Designing a nanobody against a Castellaniella antitoxin

The target is a Castellaniella protein containing an antitoxin Xre/MbcA/ParS toxin-binding domain, and the sequence here may be just one domain of it. The binding site is mostly helical, with a few loop residues, and mixes hydrophobic side chains with aspartates. All structures and outcomes below are model predictions; none comes from an experiment.

Target sequence: MNEYMALESVDIIDVVRMGVPALAIDDLARGMGVPSARLITWMGWPVAAIERKIRARSALSKAAGGQVFLLIQLISQIQQMVNESGNPDGFDAAAWLGNWLTELNPALGCVSPGEYMDTAAGFSLLSDTLARMQSGAYV

Starting nanobody: EVQLVESGGGLVQTGGSLRLSCTASGSYSFFFKMGWYRQVPGTQYELVAGIRGSGNTKYEDSVKGRFTISRDNAKNTLYLQMNSLKPEDTGMYYCAGKPLLGREDSWGQGTQVTVSS

Structure prediction before any mutation:
């Protein structure tokens, strides 16, 4: 195992403080299989403003960067769930999440889960919802 | 997906210098941190130098003062300036990065550095 490349809390802090590149939004959206504008809207950000930052290759605000990290953590949670209790071969956690966020979810009052990504409390709700799916709440 | 491509390796005499380059390409271009690793045949990979998103650097003790890692975000390129090379520096050098999105670290195919006595 490469000890230096293991992700540590200080690595996350460094990136958030120095600024998550707005280009990360395009990369995340592509990996998730959703349009960038959809992801930006879900995060509660002004689409035109973020698109300008992407074109200018500038950084997101610290608050927006923190939201990007919450999304990355959600993807990591899904990957861990599959590693522990599923067949991880060929599984794409980012693509799976993109589809899951789009479809209406009865457990969330029949709204698309992506609509909860505009707040930290919303990300917590999504994380709890995913955890209940793993813990034997058959879905 | 991200590809890392190294260049700049070669044969150089003791005391010489080389500058290694690593360019990231593809649909994913940002890393939490990056580094240069080397492998002498028959040995484990070892970190030569690392750089975090903040710009903070780390060096293996044997290269401190001789090697400098740097990153050019505009060109999406990582560099290793190697000065005062010694035969002990001979090995295959790899660029690696911890991507913002993805399960596994990204690794290049490597570039050979050979330092003759």
């Amino acid at each position: 195992m490469n000890e230096y490349m293991a992700l540590e809390s200080v690595d996350i802090i460094d990136v958030v403080r120095m600024g998550v590149p707005a280009l990360a939004i395009d990369d995340l959206a592509r990996g998730m299989g959703v349009p960038s504008a959809r992801l930006i809207t879900w995060m509660g950000w002004p689409v035109a403003a973020i698109e300008r930052k992407i074109r200018a290759r500038s950084a997101l605000s610290k608050a927006a960067g923190g939201q990007v990290f919450l999304l990355i953590q959600l993807i990591s949670q899904i990957q861990q769930m599959v590693n522990e209790s599923g067949n991880p071969d060929g599984f794409d956690a980012a693509a799976w999440l993109g589809n899951w966020l789009t479809e209406l979810n009865p457990a969330l009052g029949c709204v698309s889960p992506g609509e909860y990504m505009d707040t930290a409390a919303g990300f917590s709700l999504l994380s709890d919802t995913l955890a209940r799916m793993q813990s034997g709440a058959y879905v | 997906e991200v590809q890392l491509v190294e260049s700049g390796g070669g044969l150089v005499q003791t005391g010489g210098s080389l500058r290694l380059s690593c360019t990231a390409s593809g649909s994913y271009s940002f890393f939490f941190k990056m580094g240069w690793y080397r492998q002498v045949p028959g040995t484990q990979y070892e970190l030569v130098a690392g750089i975090r998103g903040s710009g903070n650097t780390k060096y293996e003790d044997s290269v401190k003062g001789r090697f400098t890692i740097s990153r050019d975000n505009a060109k999406n390129t990582l560099y290793l300036q190697m000065n005062s090379l010694k035969p002990e520096d001979t090995g295959m050098y790899y660029c690696a990065g911890k991507p913002l999105l993805g399960r596994e670290d990204s690794w290049g195919q490597g570039t050979q550095v050979t330092v003759s006595s």

Numbering runs sequentially along each chain, without an antibody scheme. At the start, the nanobody's CDR1 loop lies along the target from Tyr4 to Asp27, CDR2 meets Tyr4 and Asp14, and CDR3 reaches Met5, Leu28 and Ile72. Substitutions are always in the binder, and each candidate is built from, and compared with, the best design so far.

The first candidate has tyrosine in place of Leu101, a CDR3 residue resting on target Leu28 and Ile75. Predicted binding is about the same, so leucine stays. The tyrosine keeps Leu28, trades Ile75 for Ile72 and hydrogen-bonds to the target's Asp27 backbone, apparently an even exchange.

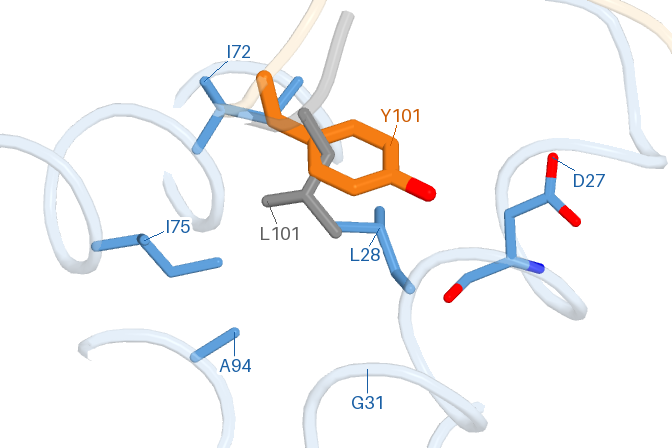
Tyrosine in place of Leu101 near target Asp27, Leu28, Ile72 and Ile75, with the old side chain gray, the new one orange and target residues blue. Here and below, any dashes link polar atoms that lie close in one sampled model; the text goes by what most predictions agree on, which may be fewer bonds.

Next comes valine in place of Phe30, which lies in CDR1 against target Val15 and Pro21. Computed binding hardly moves, and the substitution is not kept. Valine retains Pro21 and adds a backbone hydrogen bond to target Asp27, perhaps offsetting the loss of Val15 and of binder Arg52's salt bridge to Asp14.

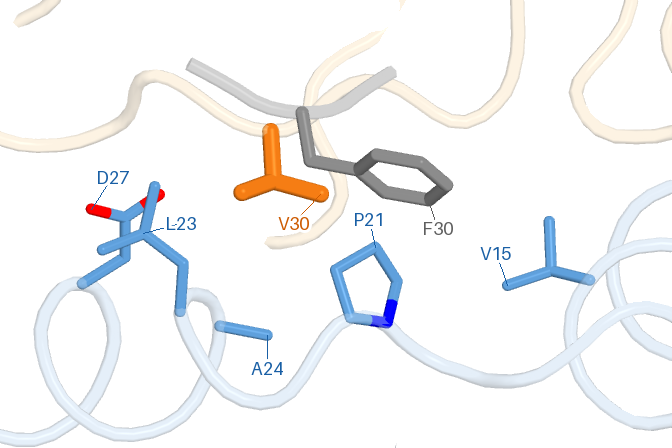
Valine in place of Phe30, with target Val15, Pro21 and Asp27.

In CDR2, Gly50 only grazes target Tyr4. With aspartate in place of it, predicted binding is much weaker, and the candidate is dropped. No reliable bound structure emerges; there may be little room for a side chain here, especially a charged one.

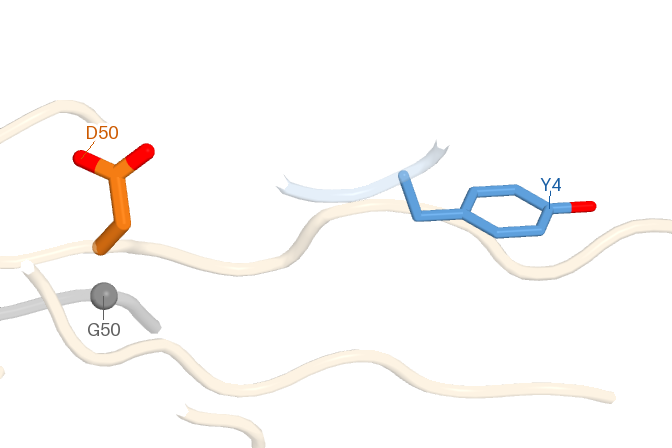
Aspartate in place of Gly50, beside target Tyr4.

Phe32 of CDR1 sits among target Leu7, Asp11, Ile12 and Val15. Lysine in place of it is predicted to impair binding severely, so phenylalanine remains. The complex cannot be modelled with confidence. Despite the nearby aspartate, this patch is largely hydrophobic, and burying a charge there is probably costly.

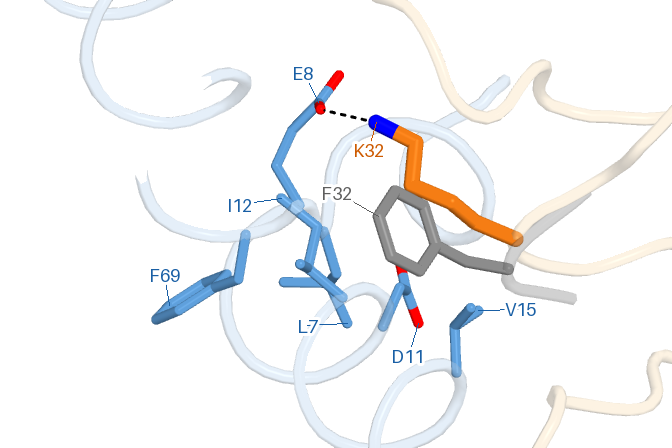
Lysine in place of Phe32, with target Leu7, Asp11, Ile12 and Val15.

One candidate combines histidine in place of Lys33, tyrosine in place of Arg52, and serines in place of Leu100 and Arg103. Lys33 forms a salt bridge with target Asp11 and hydrogen bonds to the Tyr4 and Ala6 backbone. Arg52 pairs with Asp14, Leu100 touches Ala24 and Ile72, and Arg103 touches Gln79. The modelled interaction gets far weaker, and all four are discarded. Without a trustworthy structure no single cause stands out, though two salt bridges are removed at once.

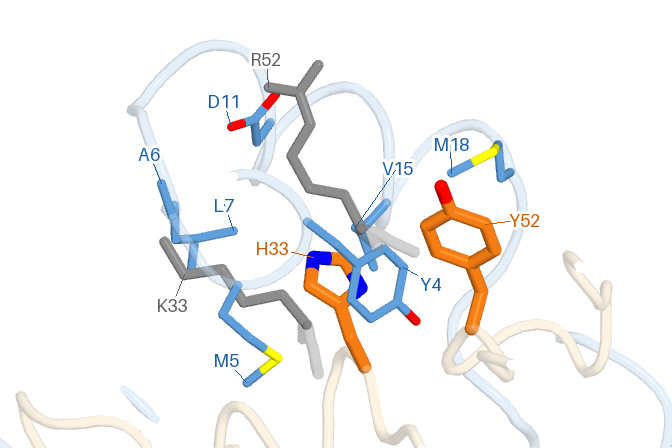
Histidine in place of Lys33 and tyrosine in place of Arg52, with target Tyr4, Ala6 and Asp11.

Asparagine in place of Tyr28 alters a CDR1 residue that leans on target Asp27. Computed binding goes up, making this the best design so far. Residue 28 now hydrogen-bonds to that aspartate through the backbone, and binder Leu101 gains target Asp27 and Ile72, although Leu100 loses Ile72. The smaller side chain may let the loops settle differently.

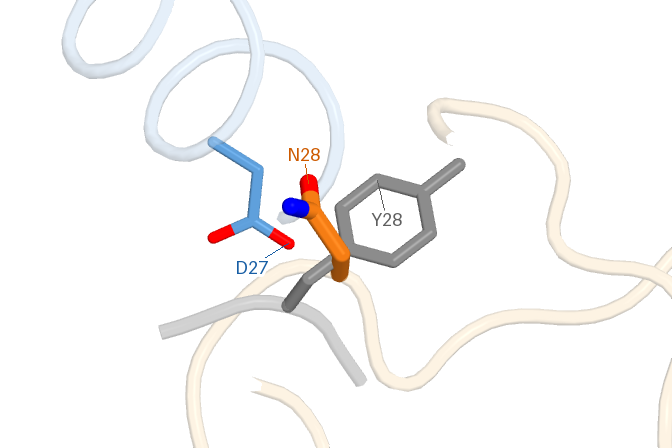
Asparagine in place of Tyr28, beside target Asp27.

Now take tyrosines in place of Ser27 and Lys33, with histidine in place of Gly50. Ser27 brushes target Asp27 and Arg30, Lys33 holds Asp11, and Gly50 skims Tyr4. This candidate is expected to be a much weaker binder and is set aside. Its placement on the target is uncertain, and either losing the lysine or crowding position 50 could be responsible.

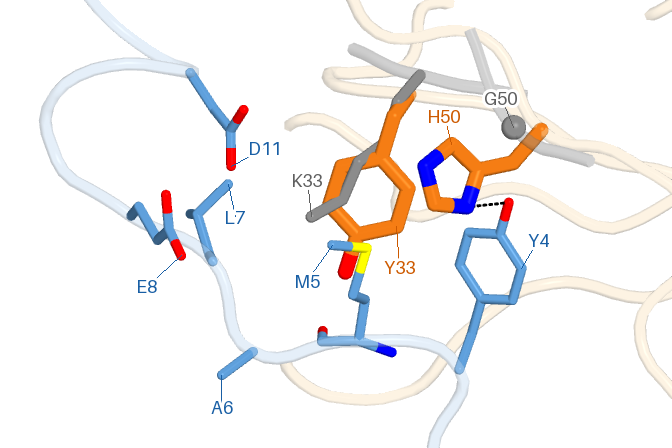
Tyrosine in place of Lys33 and histidine in place of Gly50, with target Tyr4, Ala6 and Asp11.

The next candidate has proline in place of Phe32, tyrosine in place of Gly53 and serine in place of Asp105. Phe32 fills the patch around target Leu7, Gly53 of CDR2 is just within reach of Asp14 and Met18, and Asp105 of CDR3 contacts Met5. Predicted binding is stronger, and all three carry forward. Tyr53 covers target Val15, Met18 and Pro21 and makes a backbone hydrogen bond to Asp14. Proline, nonpolar unlike lysine, keeps Leu7 and Val15, while serine nearly lets go of Met5. The tyrosine's added surface is a plausible but unisolated cause.

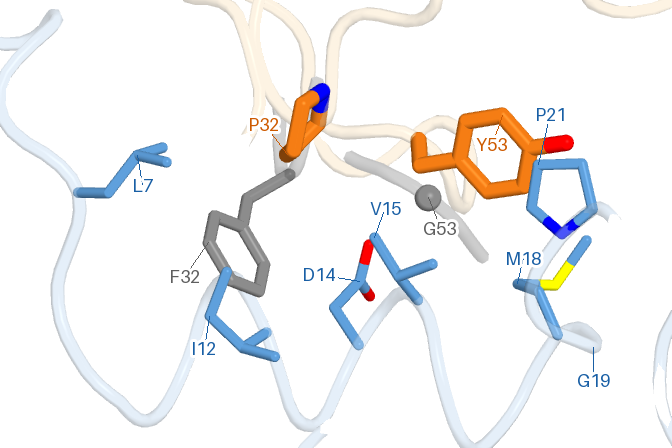
Proline in place of Phe32 and tyrosine in place of Gly53, with target Leu7, Asp14, Val15, Met18 and Pro21.

Serine in place of that Tyr53 is then combined with isoleucine in place of Leu101, phenylalanine in place of Arg103 and aspartate in place of Ser105. Beforehand, the last three respectively touch target Leu28, hydrogen-bond to Gln79 and graze Met5. Computed binding goes down, and none is kept. Ile101 and Asp105 make contacts, but Ser53 scarcely reaches Val15 and Met18, and Phe103 loses the hydrogen bond. Those losses may outweigh the gains.

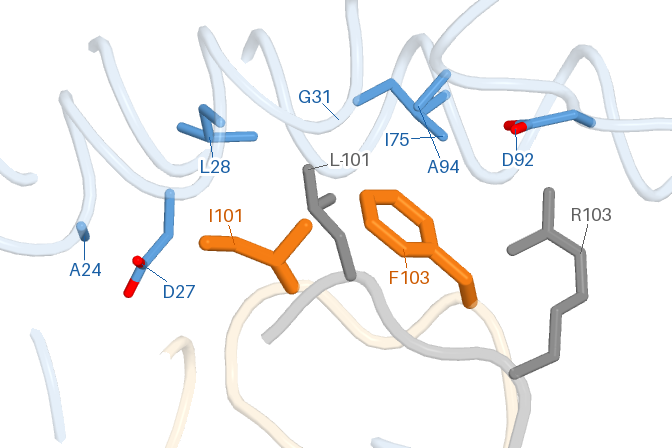
Isoleucine in place of Leu101 and phenylalanine in place of Arg103, with target Ala24, Asp27, Leu28 and Ile75.

Another candidate puts glutamines in place of Asn28, Ile51 and Ser54, and glycine in place of Arg103. In this design the four hydrogen-bond to target Asp26, Tyr4, Asp14 and Gln79, respectively. The set is predicted to impair binding and is dropped. Only the Tyr4 bond, made through the backbone, survives, which suggests that longer polar side chains do not simply stand in for short ones.

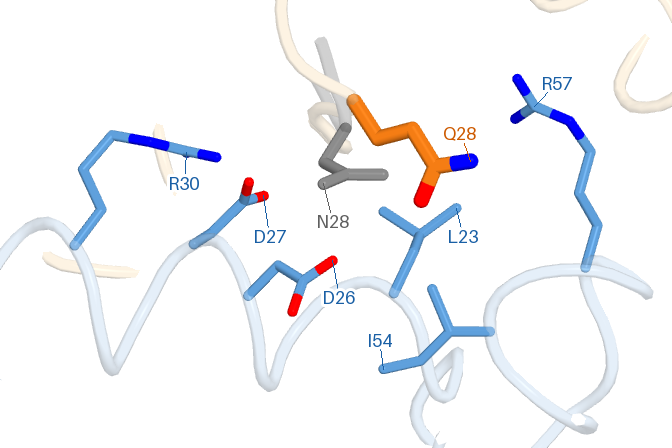
Glutamine in place of Asn28, with target Leu23, Asp26, Asp27 and Arg30.

Consider tyrosine in place of Phe30, leucine in place of Gly50, phenylalanine in place of Leu100 and tryptophan in place of Leu101. Phe30 touches target Val15 and Pro21, Gly50 skims Tyr4, both leucines meet Leu28, and Leu100 also meets Ile72. The modelled interaction gets weaker, so the earlier residues stay. The three rings touch more of the target, yet binder Lys33 loses its packing against Tyr4 and Ile51 its hydrogen bond to it. The added bulk may shift the nanobody.

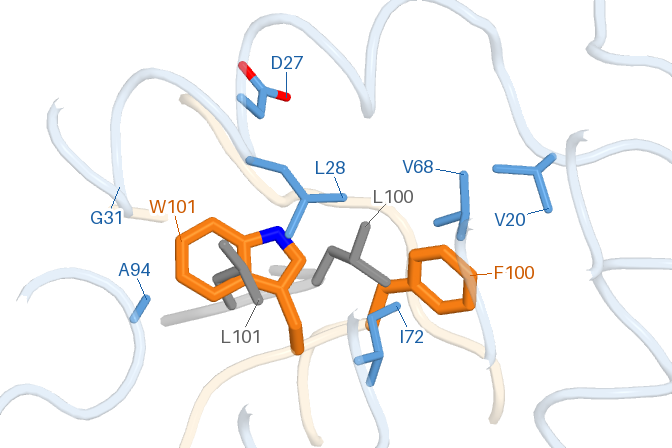
Phenylalanine in place of Leu100 and tryptophan in place of Leu101, with target Val20, Leu28, Val68 and Ile72.

Phenylalanine in place of Leu100 is also tried alone, changing the residue against target Leu28 and Ile72. Predicted binding is weaker, and leucine is retained. The ring leaves Leu28 but reaches Ile12, Val20, Ala24 and Val68 as well as Ile72. The contacts do not explain the decline; touching more residues need not mean fitting better.

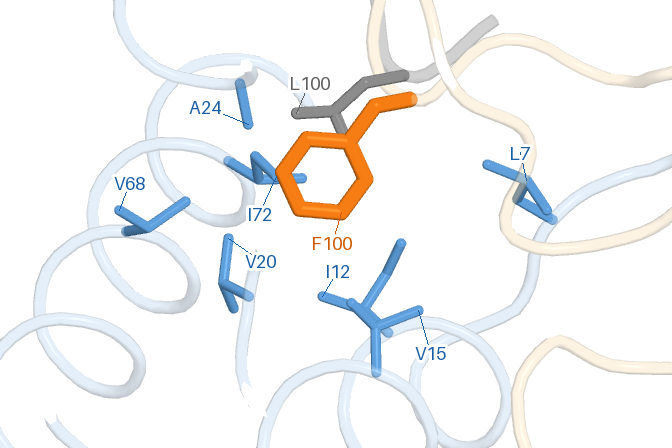
Phenylalanine in place of Leu100, with target Ile12, Val20, Ala24, Val68 and Ile72.

Lys98 of CDR3 lies against target Met5 and Leu7. Arginine in place of it is predicted to improve binding and is carried forward. It keeps both contacts and hydrogen-bonds to the Met5 backbone, while binder Asn28 gains a bond to target Arg30. Arginine's broad guanidinium group may reach the backbone more easily.

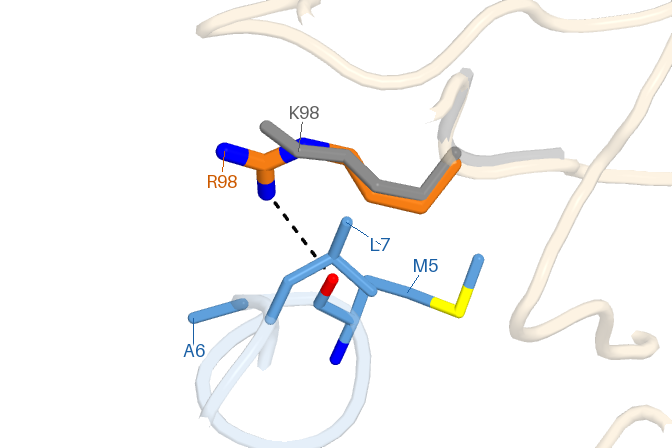
Arginine in place of Lys98, with target Met5, Ala6 and Leu7.

The following candidate has aspartates in place of Ser27 and Ser105, isoleucine in place of Phe30 and serine in place of Arg52. Ser27 brushes target Asp27 and Arg30, Ser105 grazes Met5, Phe30 touches Val15 and Pro21, and Arg52 now pairs with Asp11 and contacts Asp14. This is expected to be a stronger binder and becomes the best design so far. Binder Asp27 forms a salt bridge with target Arg30, despite lying near the target's own Asp27. Ile30 meets Pro21 and Ala24, Ser52 hydrogen-bonds to Asp14, and the restored Asp105 contacts Met5. The new charge pair may help, but the credit cannot be divided.

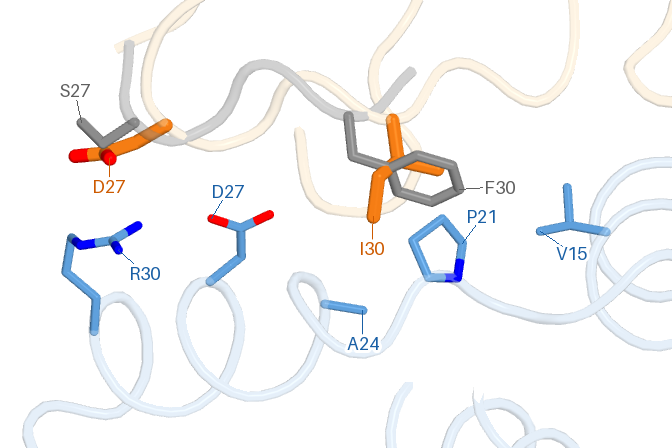
Isoleucine in place of Phe30 and aspartate in place of Ser27, with target Pro21, Ala24, Asp27 and Arg30.

Then come glutamates in place of binder Asp27 and Asn28, threonine in place of Ile30 and arginine in place of Ser54. The old residues engage target Arg30, Asp27, Pro21 with Ala24, and Asp14 with Met18, respectively. Computed binding goes down sharply, and the candidate is dropped. Glu27, Glu28 and Arg54 form salt bridges with target Arg30, Arg57 and Asp14. However, Arg54 comes close to the like-charged target Arg17, and binder Ser52 and Tyr53 lose their hydrogen bonds to Asp14, which may cost more than the bridges bring.

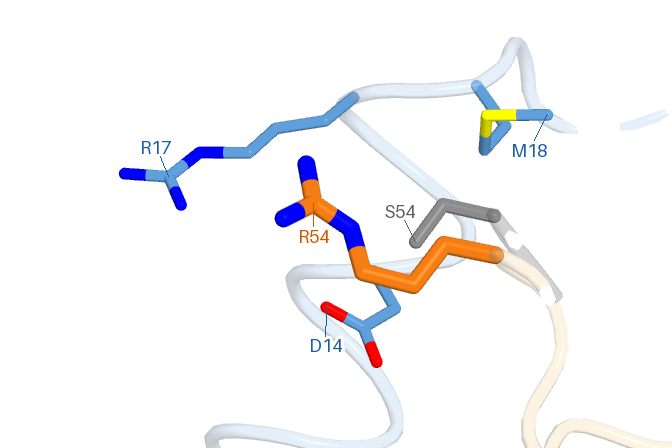
Arginine in place of Ser54, with target Asp14, Arg17 and Met18.

The best design overall therefore differs from the start by Asp27, Asn28, Ile30, Pro32, Ser52, Tyr53 and Arg98. Its predicted binding is much stronger, and its interface is modelled with confidence.

Final nanobody: EVQLVESGGGLVQTGGSLRLSCTASGDNSIFPKMGWYRQVPGTQYELVAGISYSGNTKYEDSVKGRFTISRDNAKNTLYLQMNSLKPEDTGMYYCAGRPLLGREDSWGQGTQVTVSS

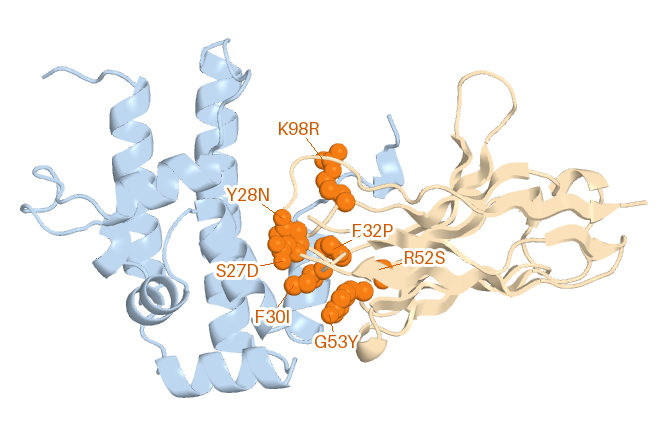
The final complex, with the target pale blue, the binder pale orange and side chains that differ from the start as orange spheres.

For this target, the predictions favor a binder with Lys33 facing target Asp11, Arg98 beside Leu7, and Ser52, Tyr53 and Ser54 hydrogen-bonding to Asp14, the tyrosine also covering Val15 and Met18. They favor aspartate at binder position 27 opposite target Arg30, asparagine at 28, and modest nonpolar side chains at 30, 32, 100 and 101 against the hydrophobic surface. Several of these preferences rest only on combined substitutions. The predictions argue against lysine at 32, aspartate at 50 and phenylalanine at 100 and, less directly, against replacing Lys33, enlarging Gly50 or putting a long side chain at 54.